# Substitutions in a minibinder against a bacterial nucleotidyltransferase domain protein

The target was a bacterial polymerase beta nucleotidyltransferase domain-containing protein.

Target sequence: MLDLEPEHLEVIQRLLAVRLPAREVRAFGSRVRGRAKPTADLDLAVMGAEPIPDLVQAELRADFEESDLPFRVDLLAWQDAPAGLREIIAREGVAVQTDPAR

Starting binder sequence: QSEMERLAEFERKMQELAEEAKKNESAAKKSIKRAKELAEQYEPSPAYLLIWKIVIRAVQDIRTFFARKRARRRRQQ

The predicted pose of the binder on its target:
Amino acid sequence: MLDLEPEHLEVIQRLLAVRLPAREVRAFGSRVRGRAKPTADLDLAVMGAEPIPDLVQAELRADFEESDLPFRVDLLAWQDAPAGLREIIAREGVAVQTDPAR
Amino acid sequence: QSEMERLAEFERKMQELAEEAKKNESAAKKSIKRAKELAEQYEPSPAYLLIWKIVIRAVQDIRTFFARKRARRRRQQ
Repeated sequence: MLDLEPEHLEVIQRLLAVRLPAREVRAFGSRVRGRAKPTADLDLAVMGAEPIPDLVQAELRADFEESDLPFRVDLLAWQDAPAGLREIIAREGVAVQTDPAR
Repeated sequence: QSEMERLAEFERKMQELAEEAKKNESAAKKSIKRAKELAEQYEPSPAYLLIWKIVIRAVQDIRTFFARKRARRRRQQ
């Protein structure tokens, strides 16, 4: 289960929809494994083999930093993850944004 | 204790790679590749996730640094 306040999730989903409308995004790490502190980072993976355009990623990171979220949001591209991390994301990842046919 | 010291040295090494990466985009590509290669030496474990979180943050800091720089300087062209 995703250990995240609903109002924070709404902010995250809105920013992702603006910057990455065509990409599936999953949360992983401490917030999906449980026992996350309120200030624990949120780890997000953008699924798929396609890279994230660098400028889009920079703008999205700035959006998260300028938001009122009480934690950092770390975003990675699935293609950048090593096999071991990919397995964890595939097994434990919780969708935050689904495919573009939403 | 010594495991914590090894992690601190790894973080320091990643910071050095990130600084070298900011010299130019060619150096950035080399540093990213090297950081990933260093991290791949670790077995799957809780420490492995921490190592890769450090690497991923460094890689994205490097990429966003140059992307912002290009966007600001190339608007006139």

All structures, gains, losses and neutral effects described here were computed rather than measured.

## Variant 1: R68N/A71L

Binder residues R68 and A71 lay in helix 3, with unknown contacts because the starting design could not be placed reliably on the target. In this binder, R68N/A71L did not appreciably alter predicted binding. Removing a charge and enlarging a nonpolar side chain left the placement uncertain, and the starting design remained the current lead.

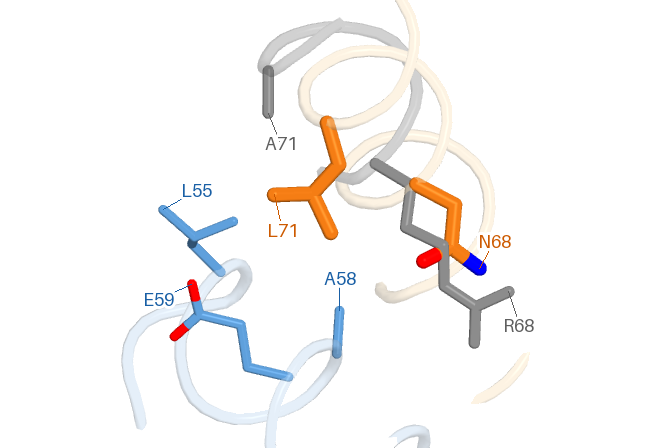
R68N/A71L is shown with target L55, A58 and E59, with old side chains in gray, new ones in orange and target residues in blue. Each close-up shows one of several predicted models, with close polar atoms joined by dashes; the text follows the consensus of the predictions, so the two can differ.

## Variant 2: K53R/A67V

Binder K53 and A67, also in helix 3, had no assignable partners. For K53R/A67V, the predicted result was parity with the current lead. Neither substitution changed the charge, and the binder still found no definite position.

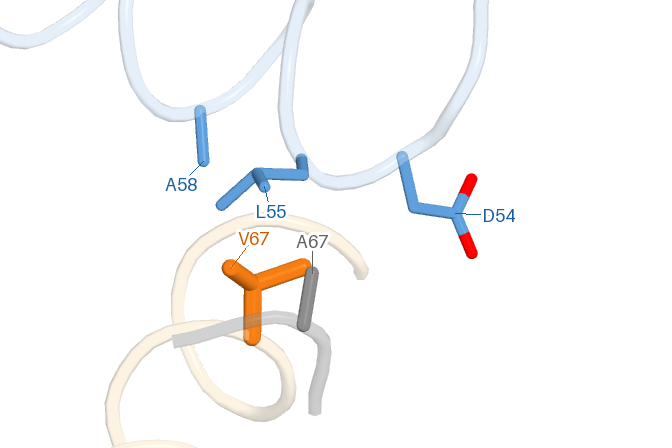
A67V is shown with target D54, L55 and A58.

## Variant 3: K36T

K36T shortened and neutralized a helix 2 side chain whose contacts were unknown. With it, the current lead was roughly matched in predicted binding. The complex remained too uncertain to interpret.

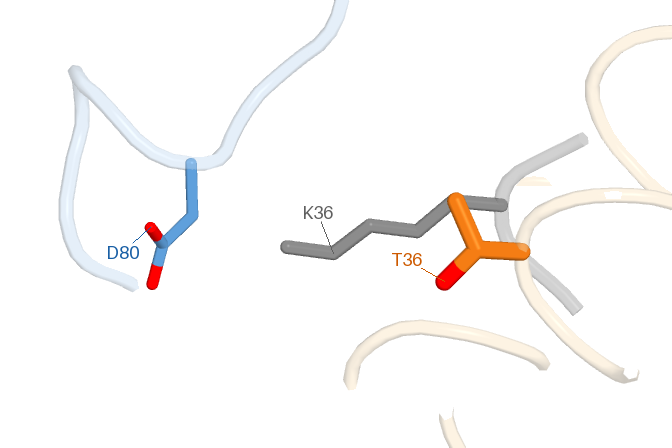
K36T appears with target D80.

## Variant 4: Y48L

Y48L replaced a helix 3 tyrosine, again without known partners, with a smaller aliphatic residue. In this binder, it boosted predicted binding greatly, and the variant became the current lead.

The complex was now well defined, yet L48 made no consistent contact with the target, so direct contacts did not explain the gain. Leucine favors helices and may have improved the binder's own packing, positioning other residues to bind.

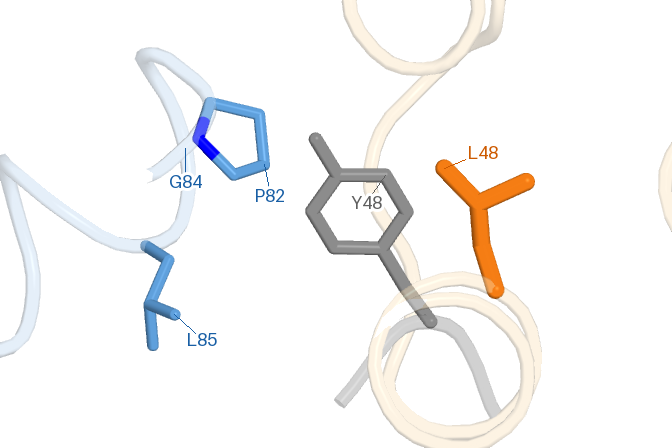
Y48L is shown with target P82, G84 and L85.

## Variant 5: K36Q/R63E

Binder K36 hydrogen-bonded to the backbone of target Q79 and lay against D80 and A81, near the target's positive R86. In helix 3, binder R63 formed a salt bridge with target D54. For K36Q/R63E, the predicted result was a loss of binding relative to the current lead.

Q36 still touched target D80 and A81, and its hydrogen bond moved to the A81 backbone. E63 put a negative charge beside target D54. Turning attraction into repulsion was the likelier cause, although the substitutions were not separated.

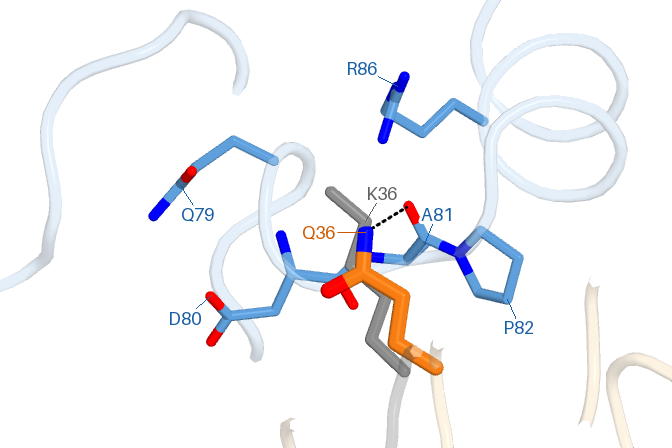
K36Q appears with target Q79, D80, A81, P82 and R86.

## Variant 6: W52F/I56Y

In helix 3, binder W52 rested against target L76, A81, P82 and L85, while binder I56 had no lasting target partner. With W52F/I56Y, the current lead was outperformed in predicted binding, and both substitutions were carried forward.

F52 retained target P82 and L85. Y56 covered target L76 and D80 and hydrogen-bonded to D80 and the A77 backbone. Binder Q60 also gained a hydrogen bond to target Q57. Tyrosine's pairing of a ring with a hydroxyl probably suited this partly polar patch, but the gain belonged to the two substitutions together.

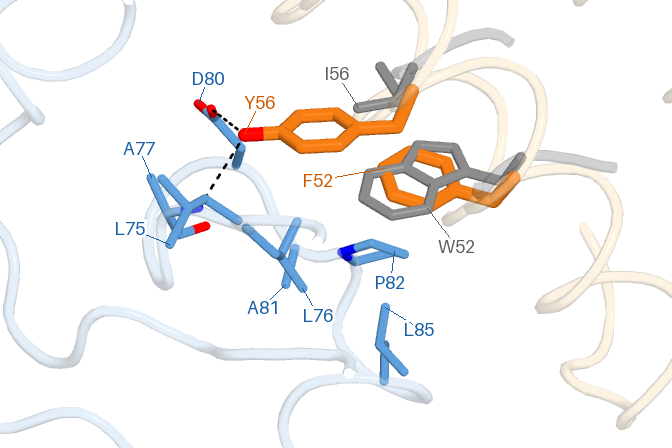
W52F/I56Y is shown with target L76, A77, D80, P82 and L85.

## Variant 7: P44D/R63Y

Binder P44, in a loop, touched target G84, and binder R63 paired with target D54. In this binder, P44D/R63Y reduced predicted binding sharply.

D44 made no stable contact, and Y63 lay against target Q57 without a salt bridge. The binder shifted: its Y56 gave up target A77 and D80 for D43 and D74, and its K53 paired with target D41. Losing a rigid proline and a charge pair together may have unseated it.

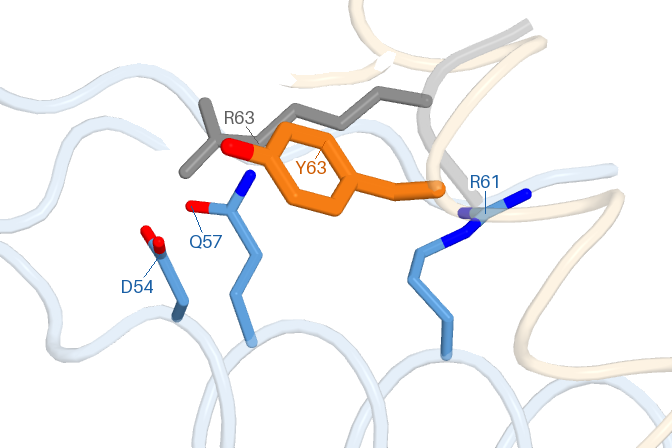
R63Y appears with target D54, Q57 and R61, with the old binder overlaid on the new pose.

## Variant 8: D61Q

Binder D61, in helix 3, formed a salt bridge with target R61. Predicted binding for D61Q came out level with the current lead. Q61 had no persistent target contact, suggesting that the bridge contributed little, as is common for charge pairs exposed to water.

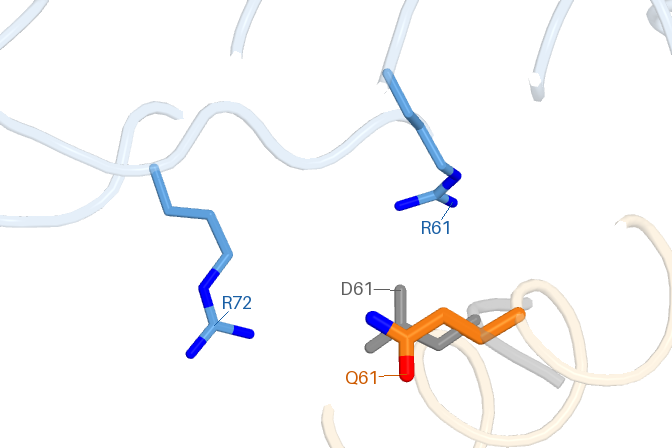
D61Q is shown with target R61 and R72.

## Variant 9: E25L/P44I

Binder E25, in helix 2, sat near the like-charged target D54, and binder P44 touched target G84. With E25L/P44I, the current lead was matched in modelled binding.

L25 only grazed target D54, while I44 kept the contact with target G84. Elsewhere, binder K29 and R63 gained contacts and T64 lost one. Proline was apparently dispensable at position 44, at least in this pairing.

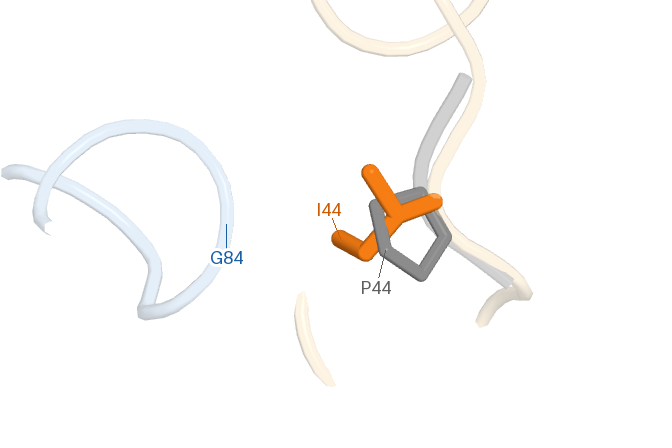
P44I appears with target G84.

## Variant 10: D61R

D61R reversed the charge of the binder residue paired with target R61. It left predicted binding essentially unchanged. The new arginine bridged to target D74 but approached the positive target R61 and R72, while binder R57 gained a bridge to target D43. Attraction and repulsion may have cancelled.

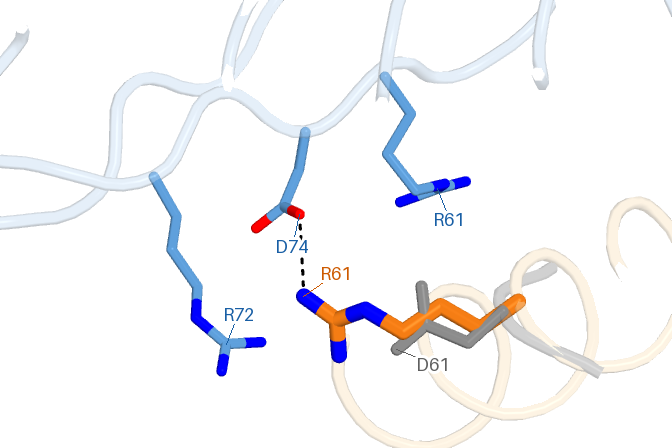
D61R is shown with target R61, R72 and D74.

## Variant 11: Q60T/T64D

In helix 3, binder Q60 hydrogen-bonded to target Q57, and binder T64 touched target Q57, A58 and R61. For Q60T/T64D, the predicted result was a gain in binding, making this variant the current lead.

T60 lay against target R61, and D64 formed a salt bridge with that arginine while touching target A58. Binder D61 lost its own bridge. Binder R63 gained a hydrogen bond to target Q57, though it also neared target R61. Position 64 may have offered an acid a better approach to the arginine, but neither substitution was tested alone.

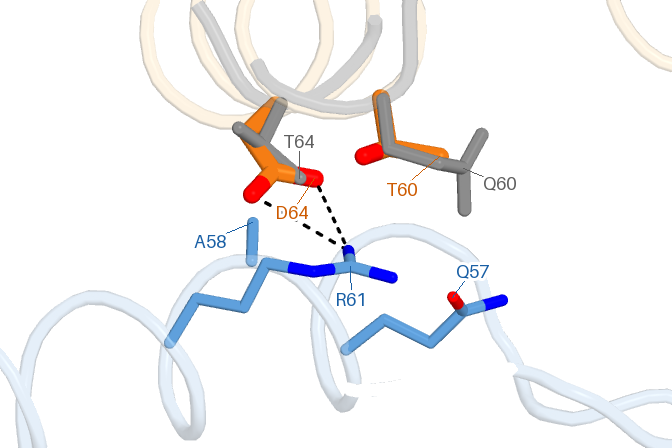
Q60T/T64D appears with target Q57, A58 and R61.

## Variant 12: K53E/A67G

Binder K53 bridged to target D43 and touched target L85, while binder A67 rested on target D54. Against K53E/A67G, the current lead was predicted to be by far the better binder.

The variant could not be placed reliably. Glutamate would be expected to repel target D43, and glycine to remove a small contact and loosen helix 3; either or both could have been responsible.

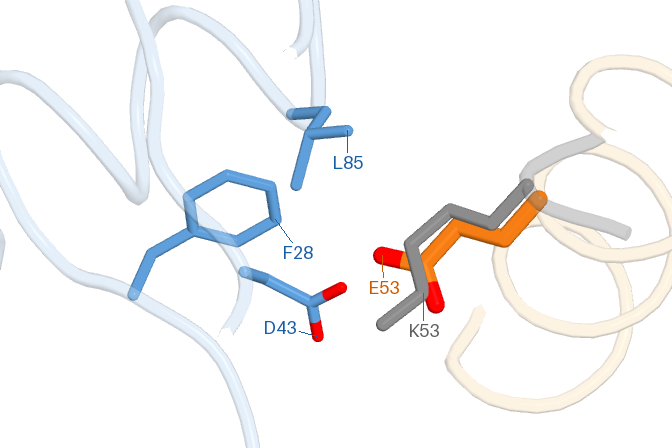
K53E is shown with target F28, D43 and L85.

## Variant 13: F52L/R68E

Binder F52 contacted target P82 and L85, and binder R68 touched target A58 and bridged to target E59. In this binder, F52L/R68E reduced predicted binding severely.

No dependable complex emerged. Plausible causes were the missing aromatic ring and a new negative charge facing target E59, but their shares could not be separated.

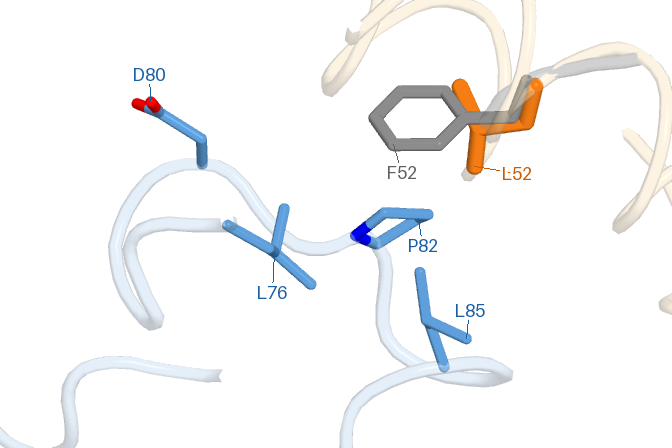
F52L appears with target L76, D80, P82 and L85, with the variant overlaid on the earlier design's pose.

## Variant 14: R63H

Binder R63 bridged to target D54 and hydrogen-bonded to target Q57, close to target R61. For R63H, the computed result was parity with the current lead.

H63 lay against target D54, which binder A67 no longer touched. The salt bridge thus seemed optional. The losses in variants containing R63E or R63Y may instead have reflected repulsion, bulk or the accompanying substitutions.

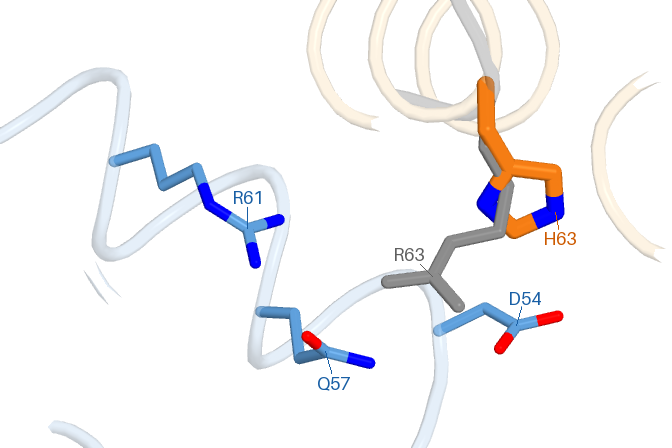
R63H is shown with target D54, Q57 and R61.

## Variant 15: A71E

Binder A71 touched target L55. With A71E, the current lead was about equalled in predicted binding. E71 kept that contact, perhaps through its methylene groups while its charge faced water.

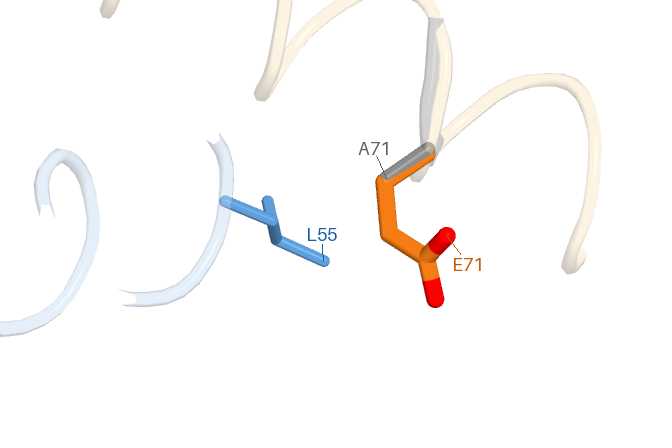
A71E appears with target L55.

## Variant 16: F52A/T60D

Binder F52 lay against target P82 and L85, and binder T60 against target R61. In this binder, F52A/T60D caused a large drop in predicted binding.

The binder's position became uncertain. Alanine removed most of a hydrophobic contact surface, and aspartate may have suited the helix poorly. Both variants lacking an aromatic residue at 52 had now fared badly, which implicated the ring, although each carried a second substitution.

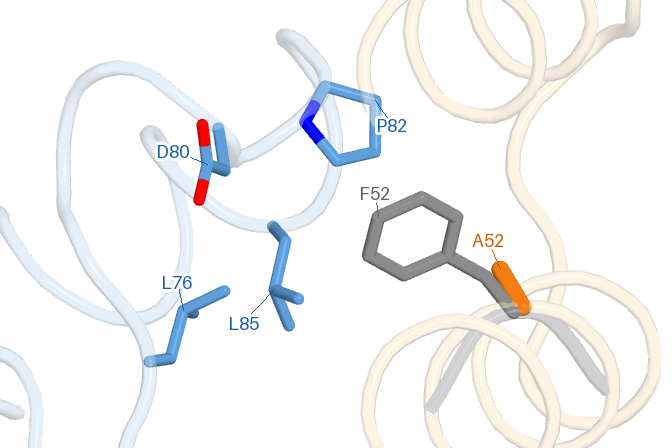
F52A is shown with target L76, D80, P82 and L85, with the variant superimposed on the earlier design's pose.

## Variant 17: L49V/D61P

In helix 3, binder L49 touched target L85, while binder D61 no longer had a regular partner. For L49V/D61P, the predicted result was weaker binding than the current lead.

V49 still reached target L85, and P61 made no lasting contact. Binder E40, P44 and K53 gained contacts, but K29 and R63 lost their bridges to target D54, and Y56 lost its hydrogen bond to target D80. Proline lacks a backbone amide hydrogen and may have bent the helix, which would account for such scattered changes.

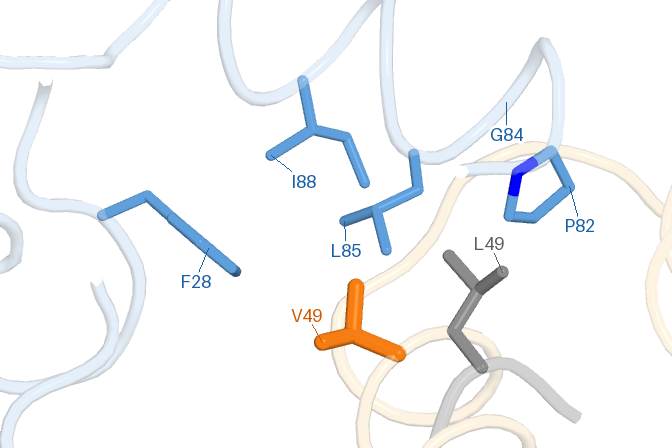
L49V appears with target F28, P82, G84, L85 and I88.

## Variant 18: E40D/F52W

Binder E40, in helix 2, touched target P82 and hydrogen-bonded to the A83 backbone; binder F52 touched target P82 and L85. With E40D/F52W, the current lead was matched in predicted binding.

D40 preserved both interactions, W52 added target L76, D80 and A81, and binder D61 bridged to target R72. The extra contacts brought no evident benefit, suggesting that either aromatic residue sufficed and that the earlier W52F/I56Y gain owed more to the tyrosine.

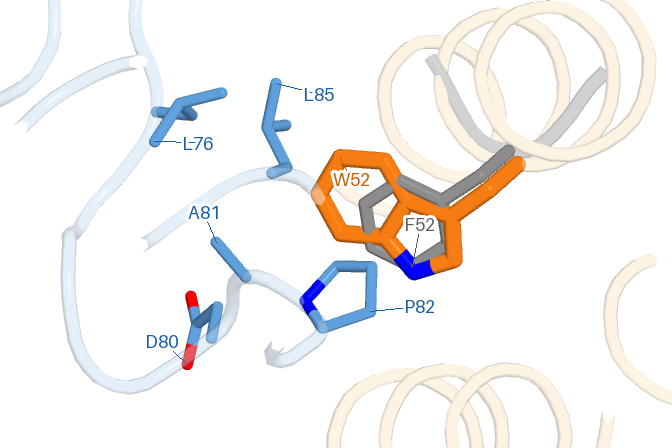
F52W is shown with target L76, D80, A81, P82 and L85.

## Variant 19: K29S

Binder K29, in helix 2, formed a salt bridge with target D54. In this binder, K29S made little difference to predicted binding. S29 scarcely reached that aspartate, but binder R63 now lay against it, possibly compensating.

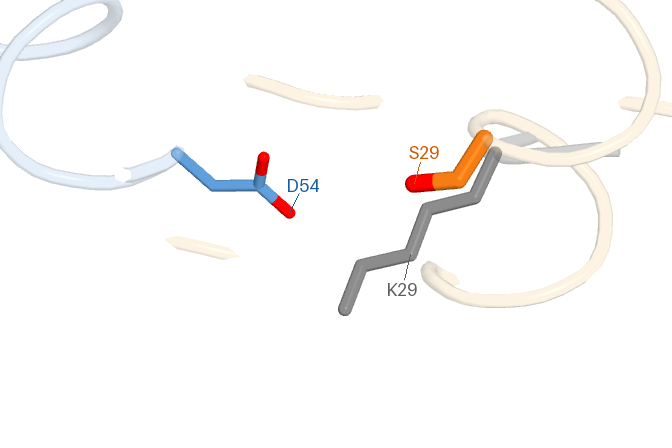
K29S appears with target D54.

## The final design: Y48L/W52F/I56Y/Q60T/T64D

Variant 11 was the best design overall, with a confidently modelled interface and far better predicted binding than the start.

Final binder sequence: QSEMERLAEFERKMQELAEEAKKNESAAKKSIKRAKELAEQYEPSPALLLIFKIVYRAVTDIRDFFARKRARRRRQQ

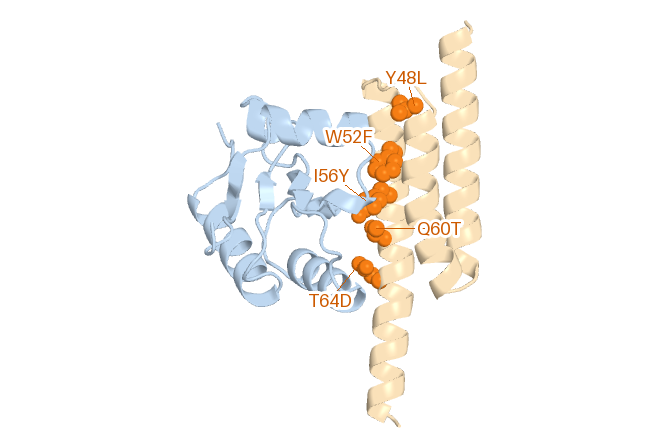
The final complex is shown with the target in pale blue, the binder in pale orange and the substituted side chains as orange spheres.

## What the predictions favored

Binder helix 3 carried most of the interface. The predictions favored phenylalanine or tryptophan at 52 against target P82 and L85, and tyrosine at 56 for packing and hydrogen bonding around target L76, A77 and D80. Leucine at 48 gave the one large gain, apparently indirectly. From helix 2, binder K36 and E40 contacted the target stretch from D80 to A83.

The favored polar pattern placed threonine at 60 and aspartate at 64 against target R61. It also kept binder K53 opposite target D43, binder R57 opposite target E65 and D74, and binder R68 opposite target E59. Arginine or histidine served at 63, beside target D54, while positions 29, 61 and 71 tolerated the polar replacements tried.

The predictions disfavored variants with acids at 53, 63 or 68, a nonaromatic residue at 52, glycine or proline introduced into helix 3, or P44D/R63Y. Each of these warnings came from paired substitutions, so blame on any single residue remained an inference.